# Reading an antibody against an ABM domain, one substitution at a time

The target is an ABM domain-containing protein from Chloroflexota, and the binder is an antibody Fv with a heavy chain (HC) and a light chain (LC). A model built every interface described here, and a scoring model judged the predicted binding from those structures; nothing was measured. Whether any of these designs really binds is unknown.

Target: MAIRLIVHLQALPGKQEEMVDAYRKRVKEVRSEPGCIDFRAFQDIENPDQIVLIEGWESQESLTVHGSVPKDPSATDPQSLRTAVGHERYEYE

Starting design, HC then LC: VH: QVQLQESGPGLVKPSETLSLTCTVSGGSINFHFWSWIRQPPGKGLEWIGYILYTGRTYYNPSLKSRVTISVDTAKNQFSLNLNSVTAADTAVYYCARHDFFEIDFYNYVPSLGVWGQGTPVTVSS VL: DIVMTQSPLSLPVTPGEPASMSCRSSQSLLRSDGNNYLDWYLQKPGQSPQLLIYLASKRFSGVSDRFSGSGSGTNFTLKISRVEAEDVGVYYCMQGYGLTYTFGPGTKVDIK

Here is the predicted structure of the unmutated complex.
């Protein structure tokens, strides 16, 4: 069962450009992960502080491992740039 | 049920390389993280390192210069090499699988949920 | 490097009574997600270690509700509400905050 995720992100005040730059790098890294079908980031035309991630994963197992990757404490904390304000999940064949 | 079994020589000479293999049965080696841990006689646990699904490895800084962890997906195994051993490396060696526990819809924490039975290794001339 | 300490190192217990032990880290294990990255493991005599508690307070599947974990930041506690004979062994805390893991020295629990 493949998984479609739609994740809604809101940049913290003054953090829009840094958030966008971070996701330019991140989308490339994630696409190379086993079981990633696609990982794309879209900026809202009417509200450029908002990014939508559209993700495709081959299985829950691949998504679970993706969410378990060790987080470097010295790296920029994503929550210092943005918050997740909503998400949608769909399962499909 | 997933089971882990360590194997390798129980006796290794000083200055040589300790090589151990962990065989995974009842489950796949793919899409998990895999650790080696050791315990010297009468002492506590010491984490050695782990390998991620991407092939990325992380090692205990005190052992990093001597340790290599690798995976063989075709054999459903992962291995430990520890170079230039001394008597201080005498221990029971454990392999373990990281289980993943949900924090939220997107994030998980790895913790050592499945352990092998351990294999004693003595470093002696 | 995160240094982990545990107290007491030896804990004699009486069956039916509560028991408590502590784990301390040299730096905070609390991340911005609000979670403390601290595990507890039990190694019974002659056995491999087993996971009891993850994220400081969450019980692993099949672990008795007699075990509870608490604490935040640098100070953590594992409690056994009513000690049973099968609880004998060495209890290790482990930090999972960084990219590498560190075990504490262990608390040895024995029946008095």
């Amino acid at each position: 069962m493949a998984i479609r995720l739609i994740v809604h992100l809101q940049a913290l005040p003054g953090k829009q450009e840094e958030m966008v730059d971070a996701y330019r790098k991140r989308v490339k890294e994630v696409r190379s992960e086993p079981g990633c079908i696609d990982f794309r980031a879209f900026q809202d035309i009417e509200n450029p502080d908002q990014i939508v991630l559209i993700e495709g994963w081959e299985s829950q197992e691949s998504l679970t491992v993706h969410g378990s990757v060790p987080k470097d404490p010295s790296a920029t904390d994503p929550q210092s740039l943005r918050t997740a304000v909503g998400h949608e999940r769909y399962e499909y064949e | 049920q997933v089971q882990l079994q360590e194997s390798g020589p129980g006796l290794v000479k000083p200055s040589e390389t300790l090589s151990l293999t962990c065989t995974v049965s009842g489950g796949s080696i793919n899409f998990h993280f895999w650790s080696w841990i050791r315990q010297p006689p009468g002492k506590g646990l010491e984490w050695i390192g782990y390998i991620l699904y991407t092939g990325r490895t992380y090692y205990n800084p005190s052992l990093k210069s001597r340790v290599t962890i690798s995976v063989d997906t075709a054999k459903n195994q992962f291995s430990l090499n520890l170079n230039s051993v001394t008597a201080a490396d005498t221990a029971v060696y454990y392999c373990a699988r990281h289980d993943f526990f949900e924090i939220d819809f997107y994030n998980y924490v790895p913790s050592l949920g499945v352990w092998g039975q351990g294999t004693p290794v003595t470093v002696s001339s | 490097d995160i240094v982990m300490t545990q107290s007491p190192l030896s804990l004699p217990v009486t069956p039916g009574e509560p028991a408590s032990m502590s784990c301390r880290s040299s730096q905070s294990l609390l991340r911005s997600d609000g979670n403390n990255y601290l595990d507890w493991y039990l190694q019974k005599p002659g056995q491999s270690p087993q996971l009891l508690i993850y994220l400081a307070s969450k019980r692993f599947s099949g672990v008795s509700d007699r075990f509870s974990g608490s604490g935040s930041g640098t100070n953590f506690t594992l409690k056994i509400s009513r000690v049973e004979a099968e609880d004998v062994g060495v209890y290790y805390c482990m930090q999972g905050y960084g990219l590498t893991y560190t075990f504490g020295p262990g608390t040895k629990v024995d029946i008095k």

Residues are counted sequentially along each chain, so the numbers are not those of a standard antibody scheme.

The starting design sits on a helical stretch of the target, Gln60 to Ser68, and on the proline-containing loop that follows it, Val69 to Pro73. HC does most of the work. In CDR-H1, Phe31 and Phe33 lie against the helix and the start of the loop. In CDR-H2, Tyr50 and Tyr58 meet target Pro70, while Tyr53 reaches target Pro34 and Val65. In CDR-H3, Phe100 and Tyr108 cover the end of the helix, and Phe105 and Tyr106 reach towards strand residues such as Val7, Glu55 and His87. LC covers the far side of the loop: Arg31 and Ser32 hydrogen-bond to target Lys71 and Asp77, and Tyr97 and Leu99 pack around Pro70 to Pro73.

Each substitution below is made in the best design so far, called the parent.

## p.Phe105Ser in HC

What happens when a large aromatic side chain in CDR-H3 becomes a small polar one?

Predicted binding is weaker, and the starting design remains the parent. Phe105 packs against target Val7 and His87. With Ser105, the model finds no placement it can trust for this residue. Serine is probably too small and too polar to replace the ring's greasy contact.

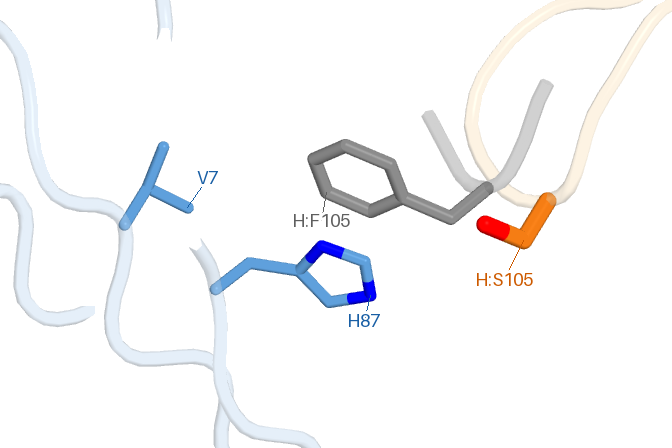
HC p.Phe105Ser, with the old side chain in gray, the new one in orange and target residues Val7 and His87 in blue. The close-ups each come from a single predicted structure, whose polar contacts are dashed; the description keeps to bonds found in a majority of the models.

## p.Tyr106Asp in HC

Next door, Tyr106 both packs and hydrogen-bonds. Can a short, negatively charged side chain take over?

The aspartate design ranks lower in the predictions, so the parent is unchanged. Tyr106 packs on target Leu5, Glu55, Leu63 and His66, and hydrogen-bonds to Glu55 and His66. Asp106 has no reliably modelled position. A likely reason is charge: the aspartate would bring a second negative group near target Glu55, and it has no ring to pack with.

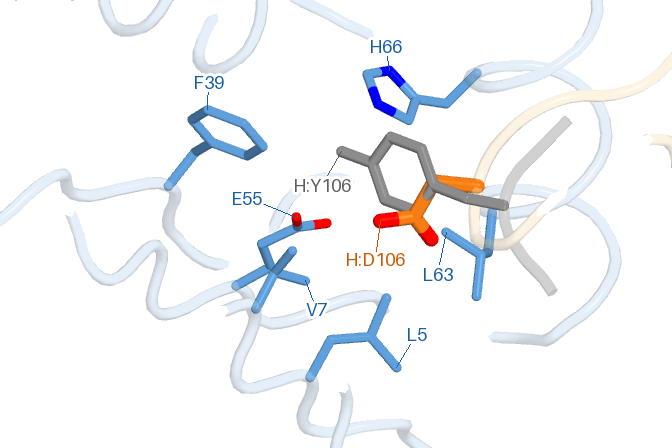
HC p.Tyr106Asp, with target residues Leu5, Val7, Phe39, Glu55, Leu63 and His66.

## p.Tyr58Leu in HC

Tyr58, in CDR-H2, lies against target Pro70. Would leucine, also bulky and greasy, serve as well?

This substitution is predicted to destabilize the complex by a large margin, and the starting design stays the parent. The tyrosine's contact with Pro70 is not replaced by a confidently placed leucine. Aromatic rings often pack well against proline, and leucine offers no such flat face, which may be what is missed.

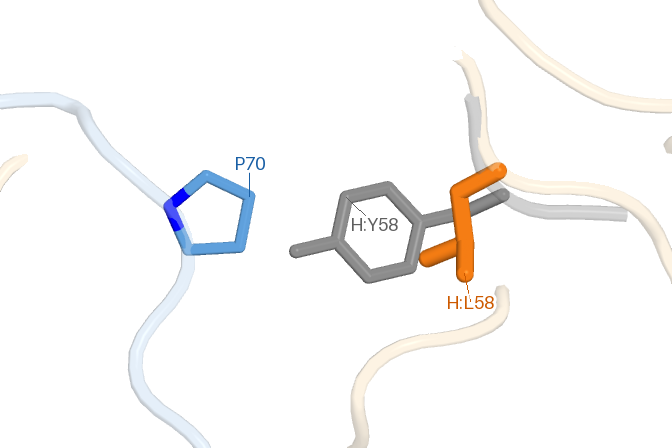
HC p.Tyr58Leu, with the variant laid onto the earlier design's pose beside target Pro70.

## p.Arg56Lys in HC

Arg56 is in CDR-H2 but holds no steady contact with the target. Does exchanging one positive side chain for another matter?

It does: predicted binding is stronger, and this design becomes the new parent. Lys56 makes no steady target contact either, and the charge is the same before and after. The contacts therefore leave the gain unexplained.

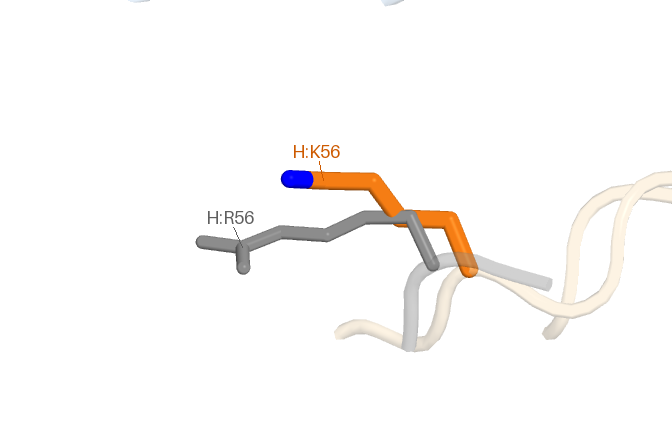
HC p.Arg56Lys, where no target residue is close enough to be drawn.

## p.Phe100Tyr in HC

What does one added hydroxyl do to a phenylalanine that is already packed in CDR-H3?

The tyrosine design is predicted to bind more weakly, and the lysine-56 parent is kept. Phe100 packs on target Thr64, Val65 and Ser68, and Tyr100 touches the same three residues. With the contacts matched, the likeliest cause is the hydroxyl itself, a polar group added where the plain ring already fits.

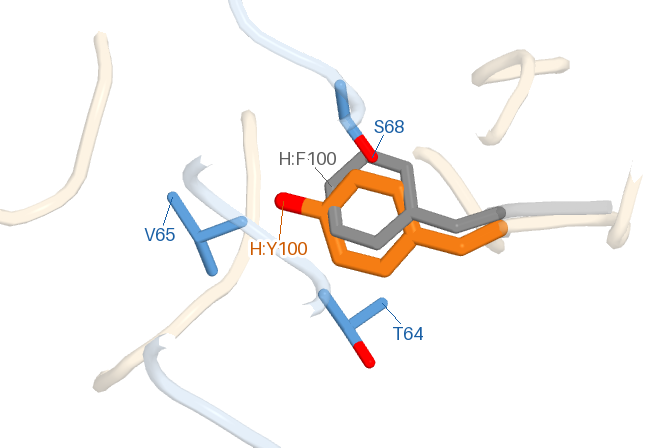
HC p.Phe100Tyr, with target residues Thr64, Val65 and Ser68.

## p.Glu102Pro in HC

Glu102 is also in CDR-H3, but it has no steady contact with the target. What if this charged residue becomes a rigid proline?

The design ranks far higher in the predictions and takes over as the parent. Pro102 does not touch the target either, and the only listed change is a small loss, as HC Tyr106 no longer packs on target Leu63. The gain must therefore be indirect. Proline restricts the backbone, so it may hold the loop in a suitable shape, though removing the negative charge could also contribute.

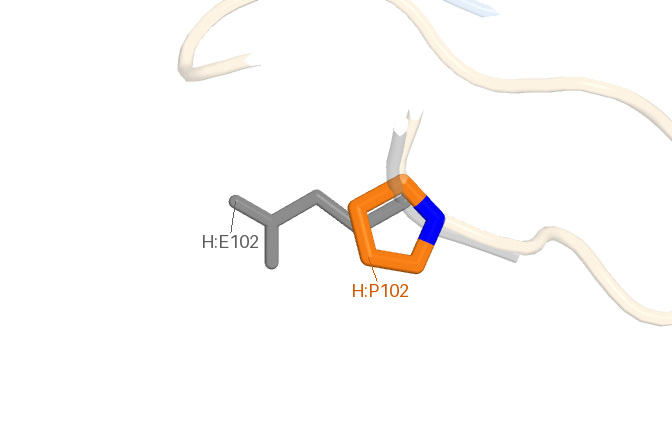
HC p.Glu102Pro, where no target residue is close enough to be drawn.

## p.Arg31Asp in LC

On the light chain, Arg31 of CDR-L1 hydrogen-bonds through its side chain to the backbone of target Lys71. Could an aspartate do better by pairing with the lysine's charge?

Predicted binding is much weaker, and the proline-102 design remains the parent. Yet the model does form the expected salt bridge: Asp31 packs on Lys71 and pairs with it. In exchange, the arginine's hydrogen bond disappears, and LC Tyr97 loses its packing on target Pro73. The new charge pair apparently does not repay those losses, although they may not account for the full size of the drop.

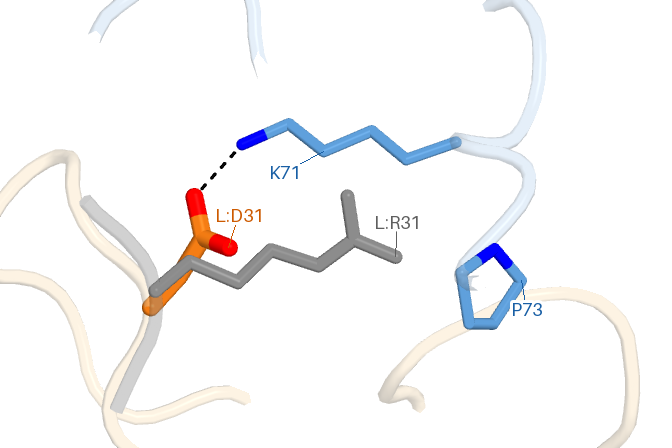
LC p.Arg31Asp, with target residues Lys71 and Pro73.

## p.Leu52Ile in HC

Leucine and isoleucine have the same atoms in a different arrangement. Does the arrangement matter at HC position 52, in CDR-H2?

The isoleucine design ranks far lower, leaving the parent as it was. Leu52 packs on target Pro70, and so does Ile52, so the contact list does not explain the result. Isoleucine branches closer to the backbone, and that difference in shape may fit poorly here.

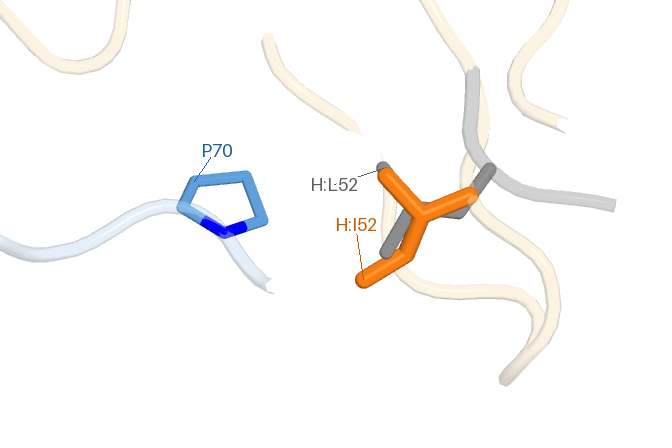
HC p.Leu52Ile, with target residue Pro70.

## p.Tyr108Lys in HC

Tyr108, in CDR-H3, packs on target Thr64, Gly67 and Ser68, while its backbone hydrogen-bonds with the backbone of Gly67. What if the ring becomes a long, charged chain?

Lysine is predicted to weaken binding, and the parent carries on unchanged. The backbone hydrogen bond survives, as does packing on Thr64 and Ser68, but packing on Gly67 is gone. Elsewhere, HC Asn107 gains a hydrogen bond to target Gln79, while HC Leu52 loses Pro70 and LC Ser32 loses its hydrogen bond to Asp77. Lysine's flexible, charged chain is probably a poor stand-in for a broad aromatic ring.

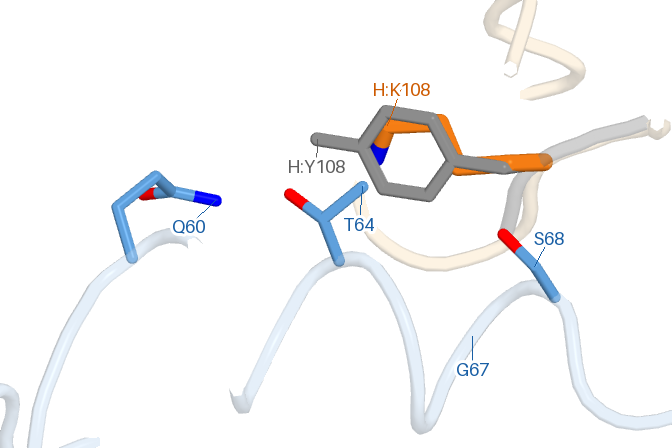
HC p.Tyr108Lys, with target residues Gln60, Thr64, Gly67 and Ser68.

## p.Tyr53Asn in HC

Tyr53 of CDR-H2 packs on target Pro34 and Val65. Can the interface spare this ring for a small polar side chain?

Predicted binding is stronger, and the asparagine design becomes the parent. Asn53 keeps Val65 but gives up Pro34. Around it, HC Phe33 now packs on target Val65 and Val69 as well, while LC Leu99 loses Lys71. The smaller side chain may leave room for Phe33 to settle closer to the helix and loop.

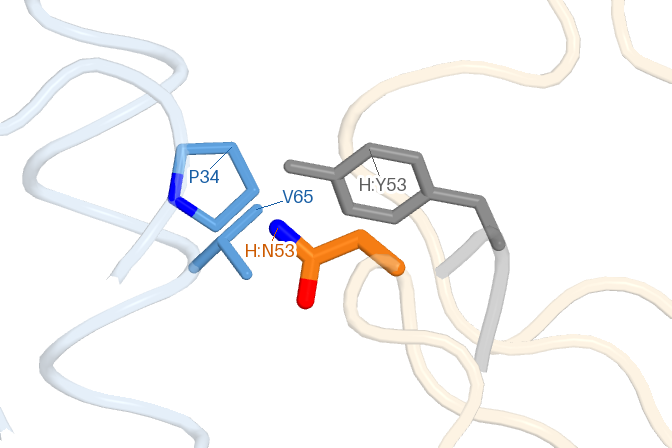
HC p.Tyr53Asn, with target residues Pro34 and Val65.

## p.Gly34Arg in LC

Gly34 is in CDR-L1, with no steady target contact. Does a long, positively charged side chain find something to hold?

Predicted binding is essentially unchanged, so the asparagine-53 design stays the parent. Arg34 makes no steady contact with the target, which fits the flat result.

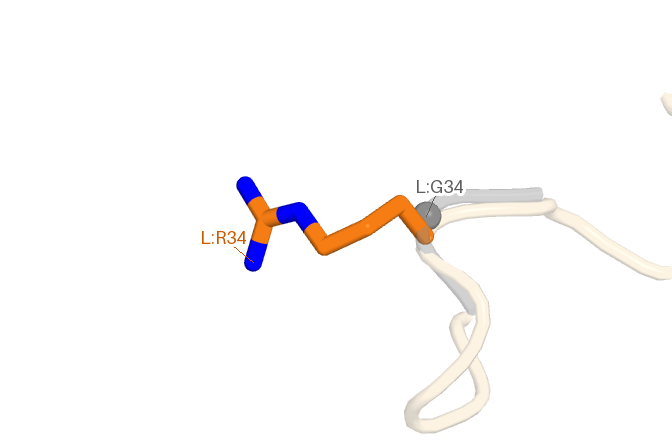
LC p.Gly34Arg, where no target residue is close enough to be drawn.

## p.Tyr58Gly in HC

Back at HC position 58, what if the side chain is removed altogether?

The glycine design is predicted to bind more weakly, and the parent holds its place. Tyr58 packs on target Pro70, whereas Gly58 has no steady contact. Neither glycine here nor leucine earlier supplies an aromatic ring, so both results are consistent with a need for one.

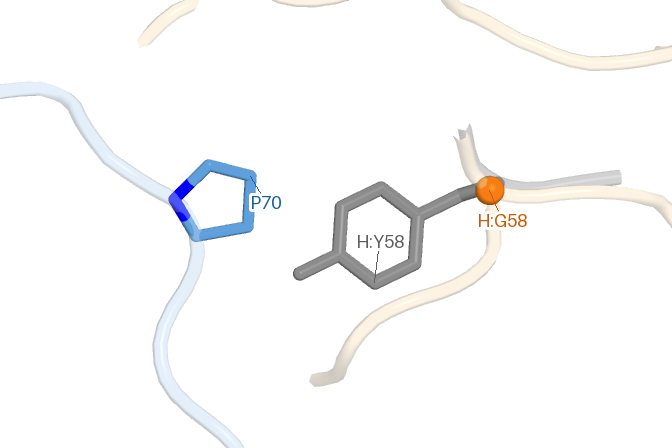
HC p.Tyr58Gly, with target residue Pro70.

## p.Phe33Arg in HC

In the current parent, Phe33 of CDR-H1 packs on target Val65, Ser68, Val69 and Pro70. Could arginine trade some of that packing for hydrogen bonding?

The trade ranks lower in the predictions, and the parent does not change. Arg33 hydrogen-bonds to the backbone of Ser68 and still packs on Pro70, but its contacts with Val65 and Val69 are lost. HC Tyr108 gains a hydrogen bond to target Gln60, while HC Phe100 loses Val65. A charged side chain is likely a poor match for the two valines.

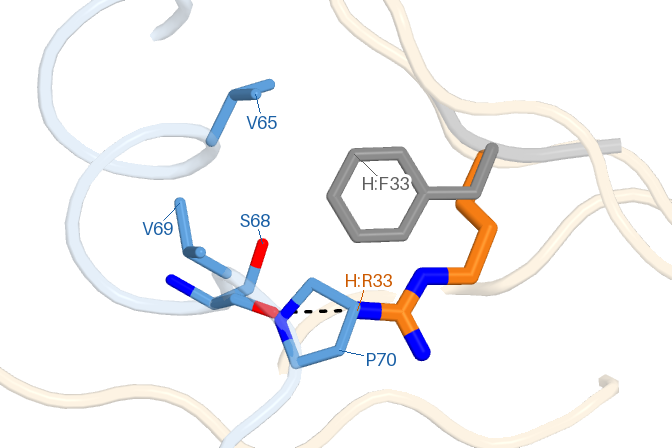
HC p.Phe33Arg, with target residues Val65, Ser68, Val69 and Pro70.

## p.Pro110Val in HC

Pro110, late in CDR-H3, only grazes target Ser68. Would valine, similar in size and also greasy, do the same job?

The valine design is predicted to bind far more weakly, so the parent is retained. Val110 has the same slight contact with Ser68. HC Tyr108 gains a hydrogen bond to target Thr64, and HC Phe33 loses Pro70. Since the direct contact hardly changes, the proline may matter mainly for the rigidity it gives the loop.

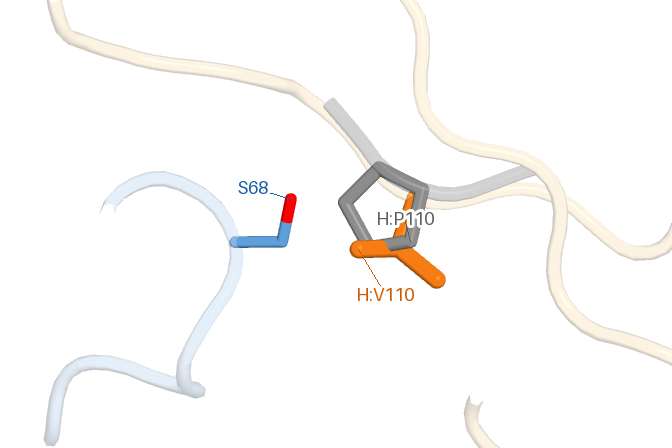
HC p.Pro110Val, with target residue Ser68.

## p.Leu99Ile in LC

Leu99 of CDR-L3 packs on target Pro70 and Asp72. Is isoleucine tolerated on this side of the loop?

Isoleucine is predicted to destabilize the complex, and the parent stays in place. Ile99 packs on the same two residues, so the contacts do not show why. As at HC position 52, a branch nearer the backbone may suit the site less well.

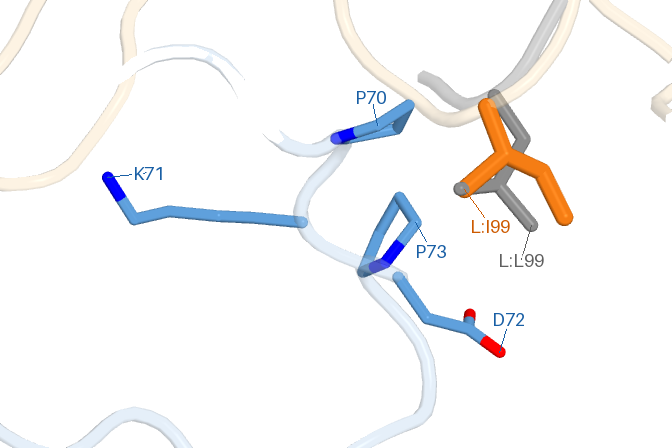
LC p.Leu99Ile, with target residues Pro70, Lys71, Asp72 and Pro73.

## p.Pro110Gly in HC

What if HC position 110 receives the most flexible residue of all?

Predicted binding is much weaker, and the parent remains. The proline's light touch on Ser68 gives way to a glycine that the model cannot place with confidence. Extra freedom in the loop is a plausible cause.

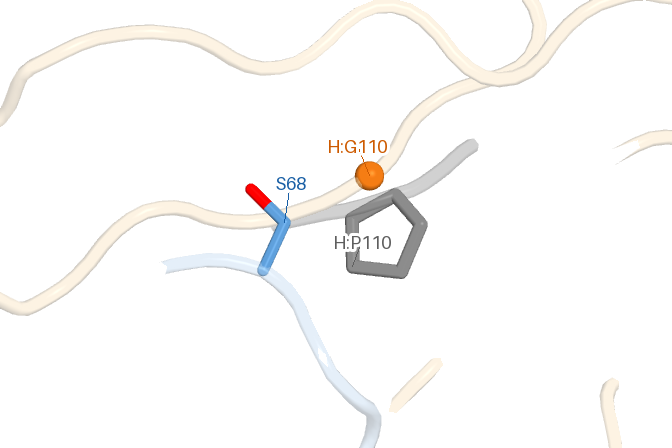
HC p.Pro110Gly, with target residue Ser68.

## p.Pro110Thr in HC

Threonine is compact and can form hydrogen bonds. Does it suit HC position 110?

The threonine design ranks lower, and the parent is again unchanged. Thr110 still only brushes Ser68. LC Arg31 gains packing on target Pro73, while HC Tyr58 loses Pro70. Threonine, too, lacks proline's rigid ring, which agrees with the other two replacements here.

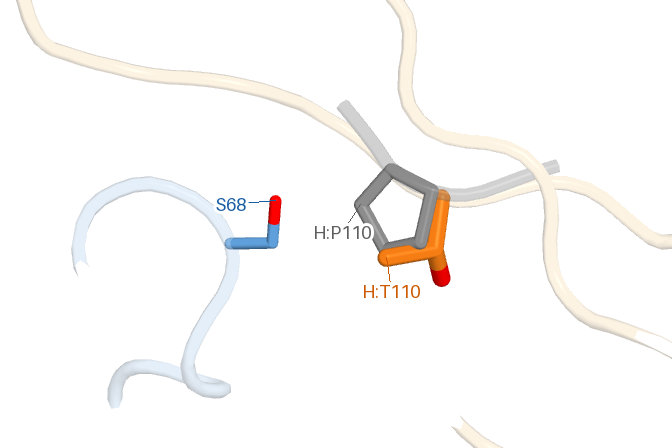
HC p.Pro110Thr, with target residue Ser68.

## The best design

The overall best is the last parent, which carries HC p.Arg56Lys + p.Tyr53Asn + p.Glu102Pro. It ranks far higher than the starting design in predicted binding, and its interface is modelled with confidence.

Best design, HC then LC: VH: QVQLQESGPGLVKPSETLSLTCTVSGGSINFHFWSWIRQPPGKGLEWIGYILNTGKTYYNPSLKSRVTISVDTAKNQFSLNLNSVTAADTAVYYCARHDFFPIDFYNYVPSLGVWGQGTPVTVSS VL: DIVMTQSPLSLPVTPGEPASMSCRSSQSLLRSDGNNYLDWYLQKPGQSPQLLIYLASKRFSGVSDRFSGSGSGTNFTLKISRVEAEDVGVYYCMQGYGLTYTFGPGTKVDIK

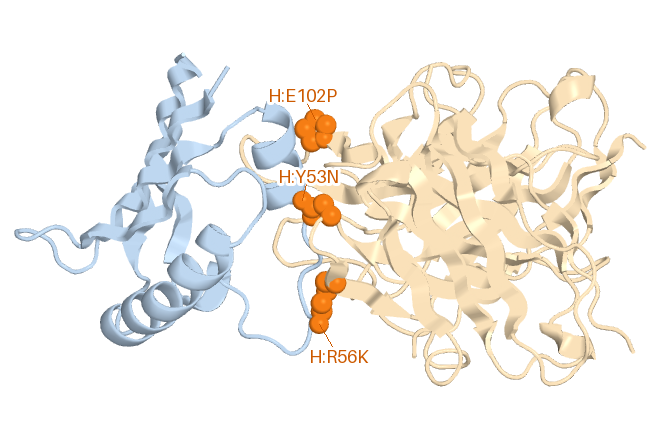
The whole final complex, with the target in pale blue, the binder in pale orange and the side chains that differ from the start as orange spheres.

## What this target wants from a binder

The predictions favor a mostly aromatic, greasy heavy-chain surface over the helix and the proline-containing loop. Phe33 suits target Val65, Val69 and Pro70 better than a charged arginine does. Phe100 is favored as a plain ring, without tyrosine's hydroxyl. Phe105 and Tyr106 reach the strand residues, where a small polar or acidic replacement is predicted to cost binding. Tyr108 is preferred to lysine, even though lysine keeps the backbone hydrogen bond.

Target Pro70 is a shared anchor. Tyr58 should stay aromatic, since both leucine and glycine rank lower. Leucine is favored over isoleucine at HC 52 and LC 99, although the contacts do not show why. More bulk is not always better: at HC 53, asparagine outranks tyrosine.

On the light chain, Arg31 is worth keeping for its hydrogen bond to the backbone of Lys71. An aspartate there gains a salt bridge and still ranks far lower, so a new charge pair is no guarantee of stronger predicted binding.

Residues that barely meet the target also count. Proline is favored at HC 102 over glutamate, and at HC 110 over valine, glycine and threonine, perhaps because it steadies the loop. Lysine is favored over arginine at HC 56 for reasons the contacts do not reveal, while arginine at LC 34 brings no predicted benefit. The main things to avoid are charge or lost bulk where aromatic rings pack, and added flexibility at HC 110.